# Substitutions in an antibody Fv against a streptococcal glycosyltransferase

The starting design was an antibody Fv modelled against a helix and the adjoining loop and strand of a Streptococcus glycosyltransferase involved in cell wall biogenesis. All structures and binding effects described here were computed, and none was measured.

Target sequence, possibly a single domain of the protein: MKLLSIAISSYNAAAYLHYCVESLVIGGEQVGILIINDGSQDQTQEIAECLASKYPNIVRAIYQENKGHGGVVNRGLAEASGRYFKVVDSDDWWILVPT

Starting Fv: VH: QVQLKESGPGLVAPSQSLSITCTVSGFSLTTSVINWVRQPPGKGLEWLGMIFNDGDTAYNSALKSRLSISKDNSKSQVFLKMNSLHTDDTARYYCARERNHHLEYWGQGTTLTVSS VL: DIQMTQSPASLSASVGETVTITCRASGNVDIYLAWYQQKQGKSPQLLVYYTDDLADGVPSRFSGSGSGTQYSLKINSLQPEDFGSYYCQHTYTIVYTFGGGTKLEIK

Backbone model:
């Protein structure tokens, strides 16, 4: 059972995504991380999939056609399994803390 | 177009070392995870290990002391090294590109025979 | 490590029949269960990932199901091209494990 589900809003985020995810996985397996790729045109999906392979049971990579921030929130709520839910942008890794 | 191609020595004597090269094209090793899998003649698939895009590795627990996986991103090559070979290591060896927890693209495999 | 026990080891069936292959994990593997098909002399090919998602180009007569430690691959209306070997694999931990395989022979 996940305590917290974090949806990472990701658009053209290949350069930043690994930093964001690495800062969040220190919360351990009580945290579920949903990388939601909102129709990126760079290597965002490939990087997300590598992170999903590296952190099994913590990280999932989810693709969707671009629907903007509201679409990411809706997809995150639909896919989340944690008791608590939070949305972050992929370039906000400096301000993210475990709960 | 995504392709993976294994090349190796074919025949090796017991106690020696194996080196097999996986040459890839149509994608970058900096954005991919590569797995190694083997299949002894008439037997099932055995996962050997993988190398992540960042160079970290994971190995089959029973074989870990004898295995090493490395890569050269600029040459598009992944290397499988196995020491202290036994005849039981006779198998077809595959490299495969992992996509999000599944092995979507496989090489043709290369046969290794360990015999005196 | 999580062990995968696959059954049956071999199976004979006729064209048009429905067959089910099962895979039991020694511990929870959640959604992280894939199925591969291998035809004689060929490399394995992905059929199913995430328990029940069909890989591109895989006919809808194939379906995966399961949760926890019990997983199944079902082939409806068996066709001549479906004979070969089938393998499950978990990717729930950083050490992946294949099942022992099922050889499907068409009568």
């Amino acid at each position: 059972m996940k305590l917290l589900s974090i949806a990472i809003s990701s658009y053209n985020a290949a350069a930043y995504l690994h930093y964001c995810v690495e800062s969040l996985v220190i919360g351990g397996e009580q945290v579920g991380i949903l990388i939601i790729n909102d129709g990126s045109q760079d290597q965002t999906q490939e990087i997300a999939e590598c992170l999903a392979s590296k952190y099994p049971n913590i990280v999932r990579a989810i693709y969707q056609e671009n629907k903007g921030h509201g679409g990411v929130v809706n997809r995150g709520l639909a896919e989340a399994s944690g008791r608590y839910f939070k949305v972050v942008d992929s370039d906000d890794w400096w301000i993210l803390v475990p709960t | 177009q995504v392709q993976l191609k294994e090349s190796g020595p074919g025949l090796v004597a017991p106690s020696q070392s194996l080196s097999i090269t996986c040459t890839v094209s149509g994608f970058s090793l900096t954005t991919s995870v590569i797995n190694w899998v083997r299949q002894p003649p008439g037997k099932g698939l055995e996962w050997l290990g993988m190398i992540f895009n960042d160079g970290d590795t994971a190995y089959n627990s029973a074989l870990k002391s004898r295995l090493s996986i490395s890569k050269d991103n600029s040459k598009s090559q992944v290397f499988l090294k196995m020491n202290s070979l036994h005849t039981d290591d006779t198998a077809r060896y595959y490299c495969a590109r992992e996509r999000n927890h599944h092995l979507e693209y496989w090489g043709q495999g290369t046969t290794l025979t360990v015999s005196s | 490590d999580i062990q995968m026990t696959q059954s049956p080891a071999s199976l004979s069936a006729s064209v048009g029949e429905t067959v089910t292959i099962t895979c039991r994990a020694s511990g929870n593997v959640d959604i992280y269960l894939a199925w591969y098909q291998q035809k004689q002399g060929k490399s394995p090919q992905l059929l199913v990932y995430y328990t029940d998602d069909l890989a591109d180009g895989v006919p809808s007569r194939f379906s995966g199901s399961g949760s926890g430690t019990q997983y199944s691959l079902k082939i409806n209306s068996l066709q001549p091209e479906d004979f070969g070997s089938y393998y499950c694999q978990h990717t729930y931990t950083i050490v992946y494990t294949f099942g022992g395989g099922t050889k499907l022979e068409i009568k």

Numbering is sequential along each chain rather than following an antibody scheme. Binder residues are marked VH or VL, and unmarked residues belong to the target.

The heavy chain covered the helix. VH Val33 and VH Asn53 lay against Cys50, VH Phe52 spanned Ser53 and Lys54, and VH Glu98 hydrogen-bonded to Ser53. Salt bridges joined VH Arg99 to Glu49, and VH Asp54 and VH Asp56 to Lys54. Beyond the helix, CDR-H3 reached Pro56 and Ala61, while CDR-L3 met Asn57.

## The end of the helix and the adjoining loop

Step 1 combined VH R99L + VH H101Y + VL Y32Q. The arginine had paired with Glu49, the histidine had bonded to the Ala52 backbone and rested on Ala52 and Pro56, and the tyrosine had grazed Asn57, Val59 and Arg60. Predicted binding was greatly reduced. The variant could not be placed reliably on the target, perhaps partly because leucine cannot form a salt bridge.

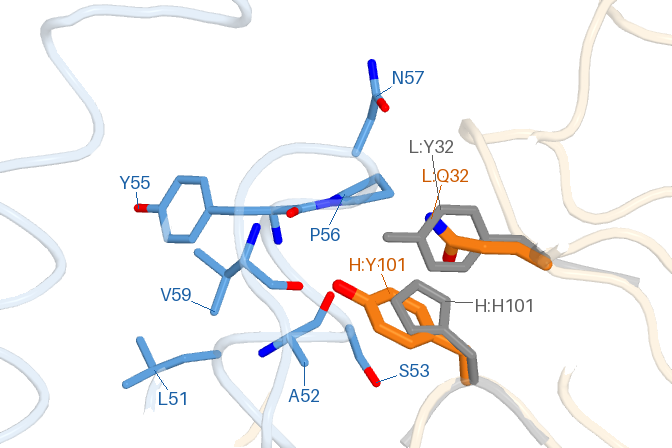
VH H101Y + VL Y32Q overlaid on the incumbent's pose near Ala52, Pro56 and Asn57, with old side chains gray, new ones orange and target residues blue. The close-ups each come from a single predicted structure, whose polar contacts are dashed; the text follows the consensus of the predictions, so the two can differ.

In step 2, VH D54N + VH H101R + VL Y92F altered the partners of Lys54, of Ala52 and Pro56, and of Asn57, respectively. A large predicted loss followed, with no dependable model of the complex. Removing an acid and adding a base may have suited the surroundings of Lys54 poorly.

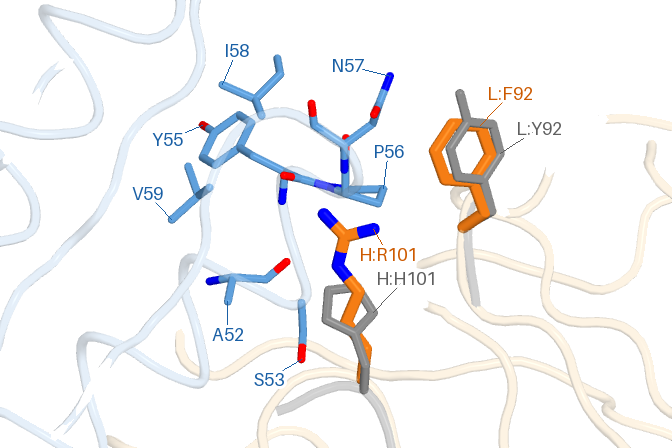
VH H101R + VL Y92F overlaid on the incumbent's pose near Ala52, Pro56 and Asn57.

Step 3 made VL Y32R alone, replacing the ring that skimmed Asn57, Val59 and Arg60. This was predicted to weaken binding. The arginine only brushed Pro56 and Arg60. Although VL Ile94 gained contact with Pro56, VH His101 lost its Ala52 backbone bond and Pro56 packing, and VH Asn100 lost its packing against Glu49. The cost may therefore have arisen in CDR-H3.

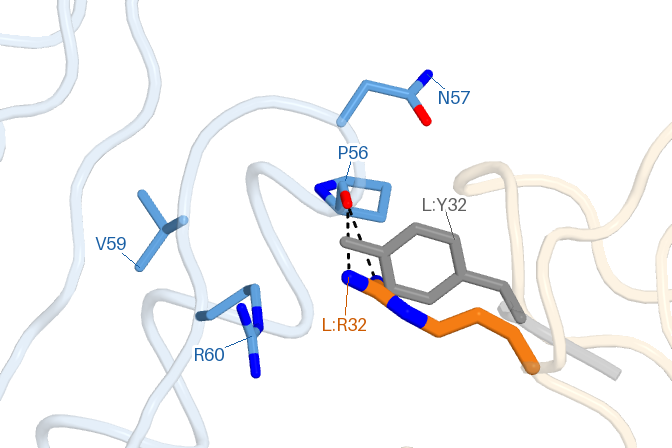
VL Y32R with Pro56, Asn57, Val59 and Arg60.

Step 4, VH F52H, exchanged the ring lying across Ser53 and Lys54 for a smaller, more polar one. It was computed to be unfavorable. Histidine kept the same neighbors, VL Ile94 met Pro56, and VH Thr31 lost Gln43. These modest shifts did not clearly explain the result.

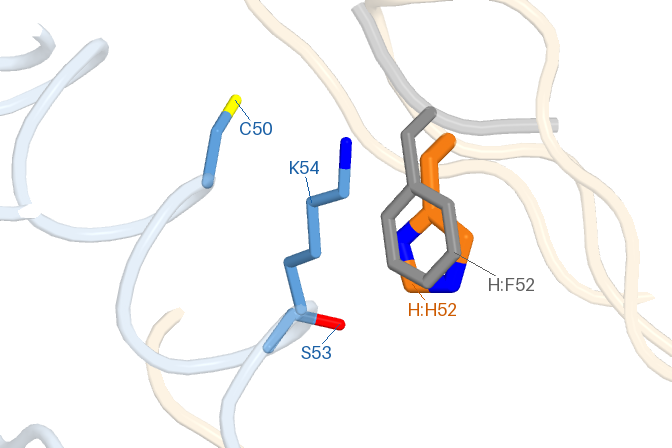
VH F52H with Cys50, Ser53 and Lys54.

## CDR-H3 and the Glu49 region

Step 5 introduced VH N100S + VL Y92S + VL T93I. The asparagine had touched Glu49 and bonded to the Ala61 backbone, the tyrosine had packed against and bonded to Asn57, and the threonine had scarcely reached Pro56. Predicted binding was essentially unchanged, so the starting design remained the incumbent, the best design so far. VH Ser100 kept Glu49 but lost Ala61, and VL Ser92 bonded to Asn57 through its own backbone. New contacts may have compensated, including VH His101 against Ser53 and a bond from VL Tyr32 to the Asn57 backbone.

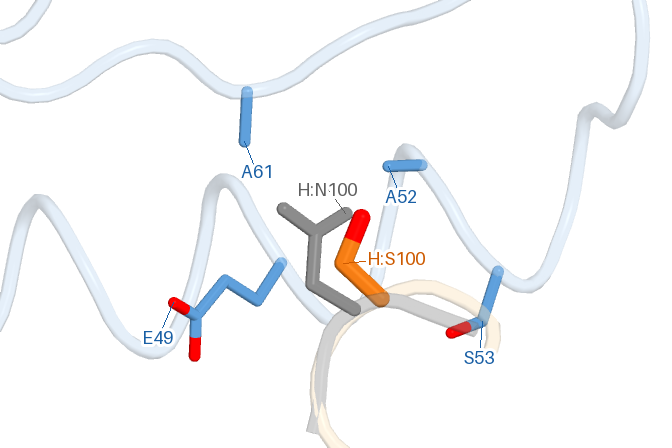
VH N100S with Glu49, Ala52, Ser53 and Ala61.

In step 6, VH R99N replaced the arginine that lay along Glu49 and paired with its charge. This single substitution was predicted to destabilize the complex severely, and no reliable binding geometry emerged. Asparagine is short and neutral, so the result suggested that arginine's reach, charge or both were needed here.

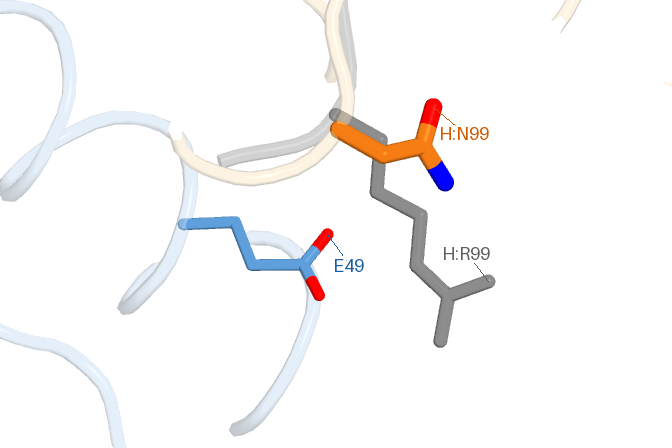
VH R99N with Glu49.

Step 7, VH F52D + VH R99L + VH N100H, changed the ring over Ser53 and Lys54, the salt bridge partner of Glu49 and the residue bonded to Ala61. The predicted loss was large, and the Fv's position was uncertain. Given step 6, removing VH Arg99 could have been sufficient.

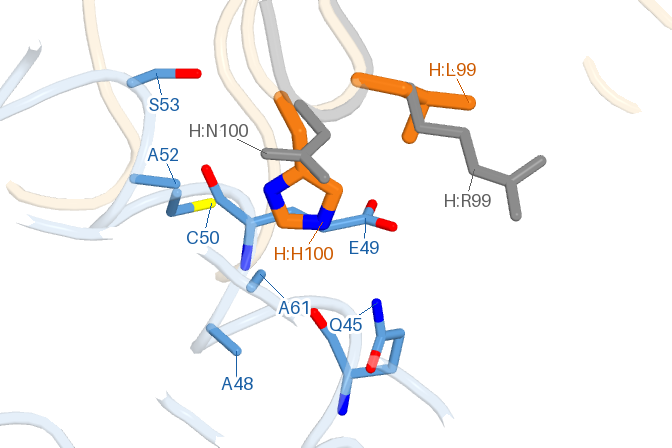
VH R99L + VH N100H overlaid on the incumbent's pose near Glu49 and Ala61.

Step 8 applied VH F52L + VH N100R + VL Y92T, at residues contacting Ser53 and Lys54, Glu49 and Ala61, and Asn57. The set was computed to be highly unfavorable and gave no trustworthy placement. Serine had been tolerated at the latter two positions in step 5, so the bulky arginine or the lost VH Phe52 ring were plausible causes.

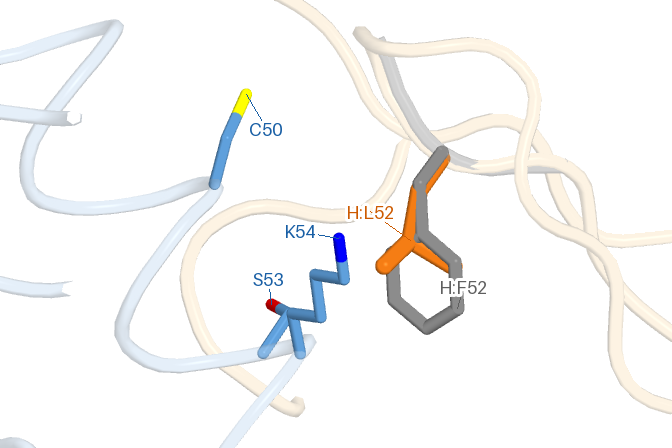
VH F52L overlaid on the incumbent's pose near Cys50, Ser53 and Lys54.

## The helix face around Cys50

In step 9, VH S32G + VH V33K + VH F52Y replaced a serine that grazed Cys50, the valine seated against Cys50 and the ring over Ser53 and Lys54. Predicted binding fell sharply, leaving no contacts that could be trusted. A long, charged lysine may have fitted poorly against the largely nonpolar cysteine.

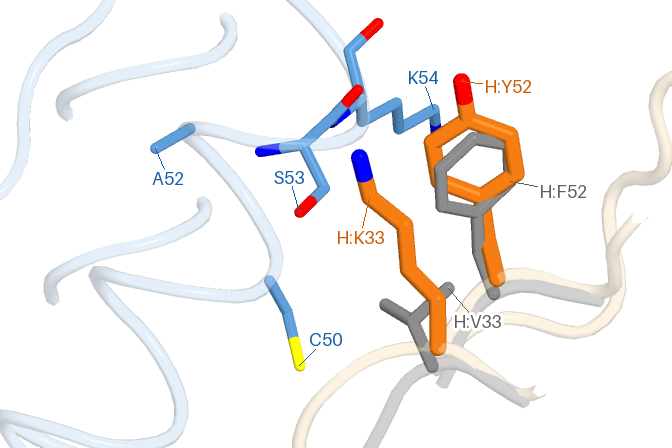
VH V33K + VH F52Y overlaid on the incumbent's pose near Cys50, Ser53 and Lys54.

Step 10 made VH T31I + VH F52R + VL Y96E. The threonine had touched Gln43, the phenylalanine Ser53 and Lys54, and the tyrosine, faintly, Ser53. The combination was predicted to weaken binding. VH Ile31 added Glu46, VH Arg52 kept the ring's neighbors, and CDR-L1 gained contacts with Pro56 and Arg60, but VL Glu96 found no steady partner. The salt bridges to Lys54 and the bond from VH Glu98 to Ser53 disappeared, possibly because the new charges disturbed that polar network.

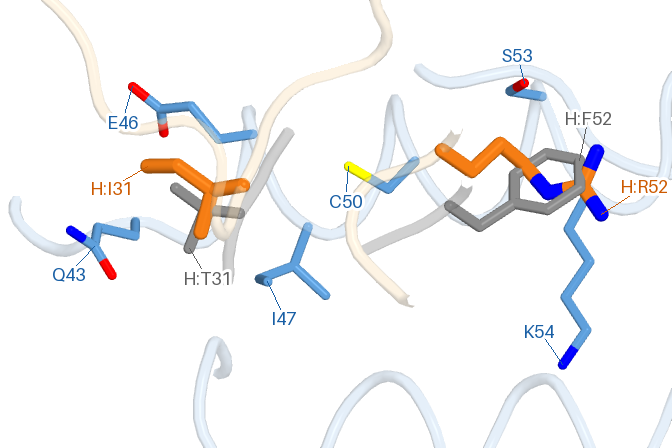
VH T31I + VH F52R with Gln43, Glu46, Ser53 and Lys54.

## The loop around Pro56

Step 11 comprised VH T30S + VH H101Y + VL Y92F. The threonine had lain at the edge of Ile47, the histidine against Ala52 and Pro56, and the tyrosine against Asn57. A large predicted loss resulted, without a well-defined complex. As in steps 1 and 2, a larger residue replacing VH His101 may have crowded the end of the helix.

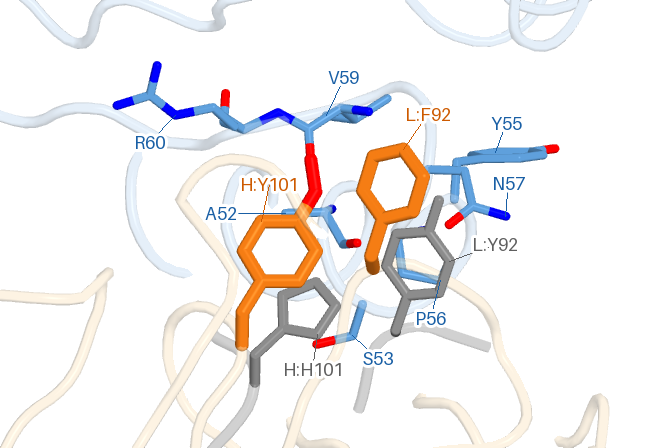
VH H101Y + VL Y92F with Ala52, Pro56 and Asn57.

Step 12, VL I94L, changed an isoleucine in marginal contact with Lys54 and Pro56. It was predicted to strengthen binding, and the variant became the incumbent. Leucine settled against Pro56 and VH His101 gained Ser53, although VL Tyr92 lost its hydrogen bond to Asn57. Leucine branches farther from the backbone and may have fitted the proline ring better. Contact alone was an incomplete explanation, since isoleucine had also reached Pro56 in steps 3 to 5.

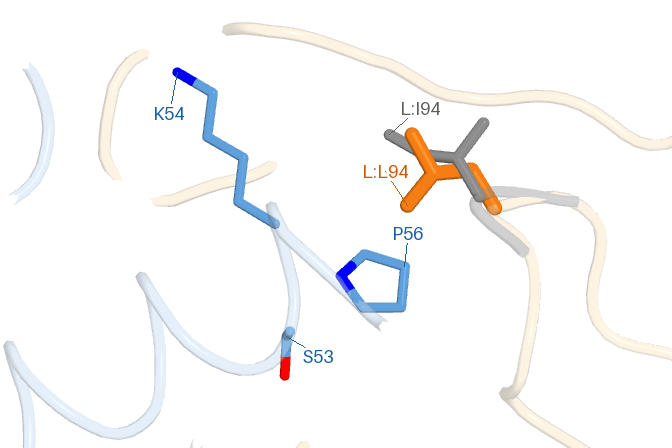
VL I94L with Ser53, Lys54 and Pro56.

Step 13 repeated VL Y32R with VL Leu94 in place, the tyrosine still only skirting Asn57, Val59 and Arg60. Predicted binding was reduced. The arginine formed a hydrogen bond to the Pro56 backbone, so the contacts did not account for the loss.

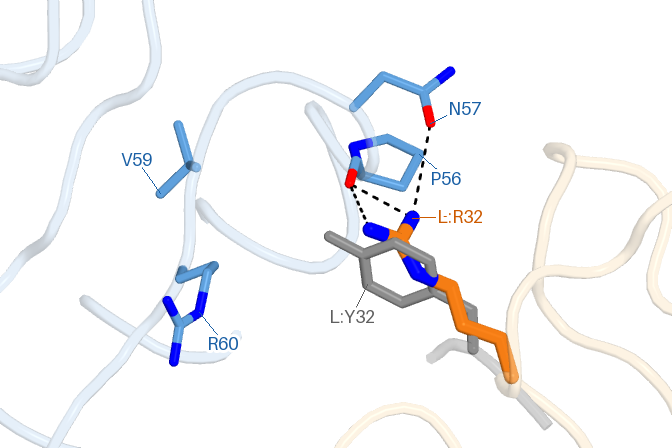
VL Y32R with Pro56, Asn57 and Arg60.

## The heavy chain along Glu46 to Lys54

In step 14, VH S32Y + VH N53W + VL Y32S replaced the serine near Cys50, the asparagine resting on Cys50 and the tyrosine bordering Asn57, Val59 and Arg60. The set was predicted to destabilize the complex greatly, and no credible arrangement was found. The new aromatic side chains may have been too large for the space against the helix.

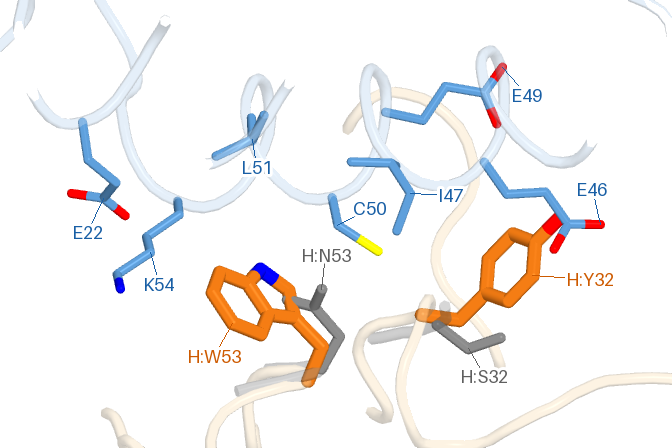
VH S32Y + VH N53W overlaid on the incumbent's pose near Glu46, Ile47 and Cys50.

Step 15 introduced VH T31N + VH N53D + VH D54F. In this incumbent, the threonine touched Gln43, Glu46 and Ile47 and hydrogen-bonded to Glu46. The asparagine met Cys50, and the aspartate paired with Lys54 while lying near the like-charged Glu22. The result was computed to be strongly unfavorable, with the binding mode unresolved. Losing that salt bridge may have outweighed any relief of repulsion from Glu22.

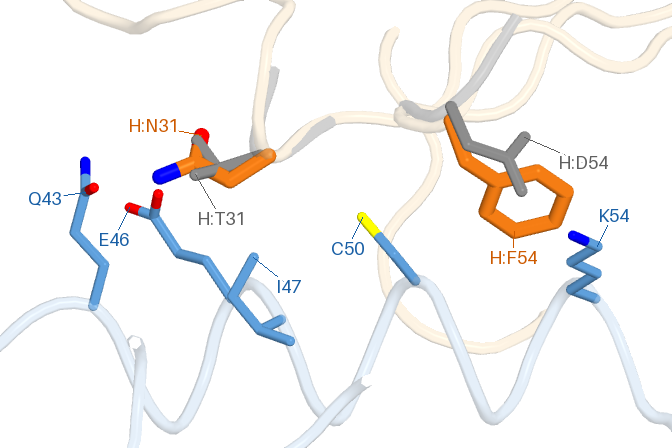
VH T31N + VH D54F overlaid on the incumbent's pose near Gln43, Glu46 and Lys54.

Step 16, VH D54S + VH R97I + VL Y32F, replaced the salt bridge partners of Lys54 and Glu46, along with the tyrosine near Asn57, Val59 and Arg60. Predicted binding was much reduced, and the Fv could not be positioned with confidence. The missing charge pairs seemed a likelier cause than the missing tyrosine hydroxyl.

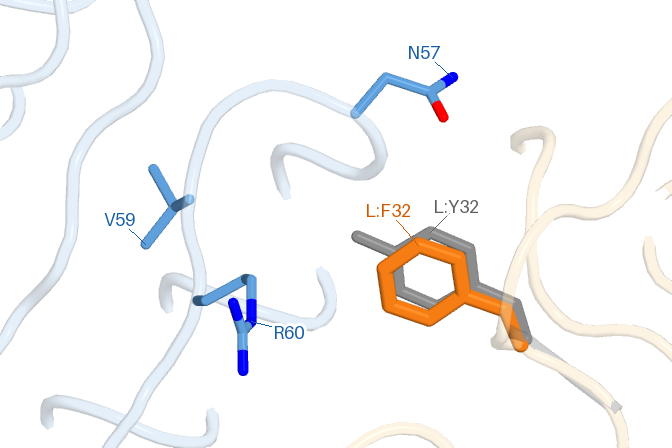
VL Y32F overlaid on the incumbent's pose near Asn57, Val59 and Arg60.

## Both chains around Ser53 and Pro56

Step 17 combined VH F52H + VH H101Q + VL Y32R. The phenylalanine had covered Ser53 and Lys54, and the tyrosine had brushed Asn57, Val59 and Arg60. VH His101 had touched Ala52, Ser53 and Pro56 and bonded to the Ala52 backbone. The combination gave a predicted gain and became the incumbent.

VH His52 retained Ser53 and Lys54. VH Gln101 lay against Ala52 and Pro56 and bonded to the Pro56 backbone, to which VL Arg32 also bonded while leaning on Arg60. VH Asn100 gained packing against Ala61, VL Tyr92 made a backbone-to-backbone bond with Asn57, and VL Tyr96 bonded to Ser53, whereas VH Thr31 lost Gln43 and Ile47. Because VH F52H and VL Y32R had each been predicted losses alone, the flexible glutamine may have let the surrounding loops settle differently. It was never tested separately, however, so the gain could be assigned only to the combination.

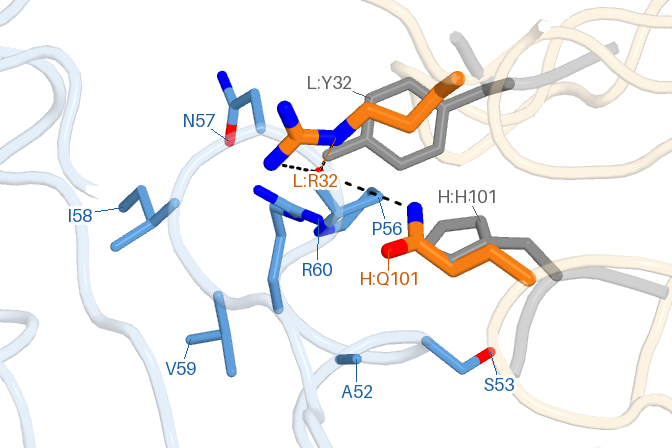
VH H101Q + VL Y32R with Ala52, Pro56 and Arg60.

Step 18 made VH N53D + VL T91S + VL Y96R, where the old residues had rested on Cys50, grazed Pro56 and bonded to Ser53, respectively. Predicted binding was about the same, and the incumbent was retained. VH Asp53 and VL Ser91 kept the earlier contacts, and VL Arg96 bonded to the Ser53 backbone. VH His52 added a bond to Ser53 and VL Leu94 reached Lys54, but the cost of partly burying new charges may have offset these additions.

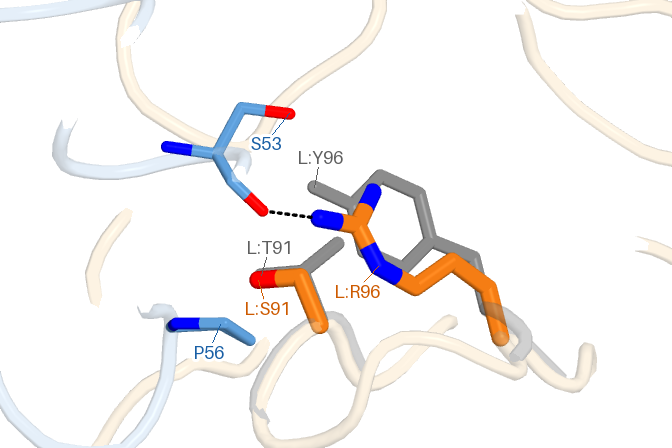
VL T91S + VL Y96R with Ser53 and Pro56.

## The interface as a whole

The best design came from step 17 and carried VH F52H + VH H101Q + VL Y32R + VL I94L. Its interface was modelled with confidence, and predicted binding was improved over the start.

Final Fv: VH: QVQLKESGPGLVAPSQSLSITCTVSGFSLTTSVINWVRQPPGKGLEWLGMIHNDGDTAYNSALKSRLSISKDNSKSQVFLKMNSLHTDDTARYYCARERNQHLEYWGQGTTLTVSS VL: DIQMTQSPASLSASVGETVTITCRASGNVDIRLAWYQQKQGKSPQLLVYYTDDLADGVPSRFSGSGSGTQYSLKINSLQPEDFGSYYCQHTYTLVYTFGGGTKLEIK

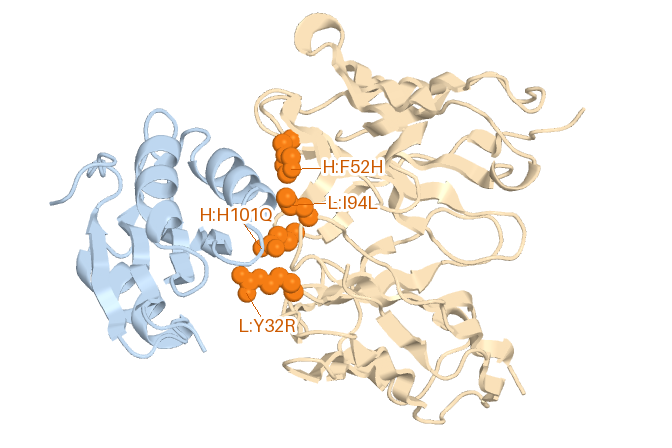
The whole final complex, with the target pale blue, the Fv pale orange and side chains that differ from the start as orange spheres.

Along the helix, the predictions favored complementary charges: VH Arg99 against Glu49, the most directly supported requirement, and VH Asp54 and VH Asp56 against Lys54. Compact side chains at VH positions 33 and 53 suited Cys50, while a ring at VH position 52 covered Ser53 and Lys54, and VH Glu98 and VL Tyr96 bonded to Ser53. Along the loop and strand, they favored VL Leu94 against Pro56, with hydrogen bonds to the target backbone from VH Asn100, VH Gln101, VL Arg32 and VL Tyr92.

The predictions argued against removing VH Arg99, or adopting VH His52 or VL Arg32 alone. Less certainly, because the evidence came from combined substitutions, they also disfavored neutralizing VH Asp54, crowding Cys50 with long or bulky side chains, and placing tyrosine or arginine at VH position 101.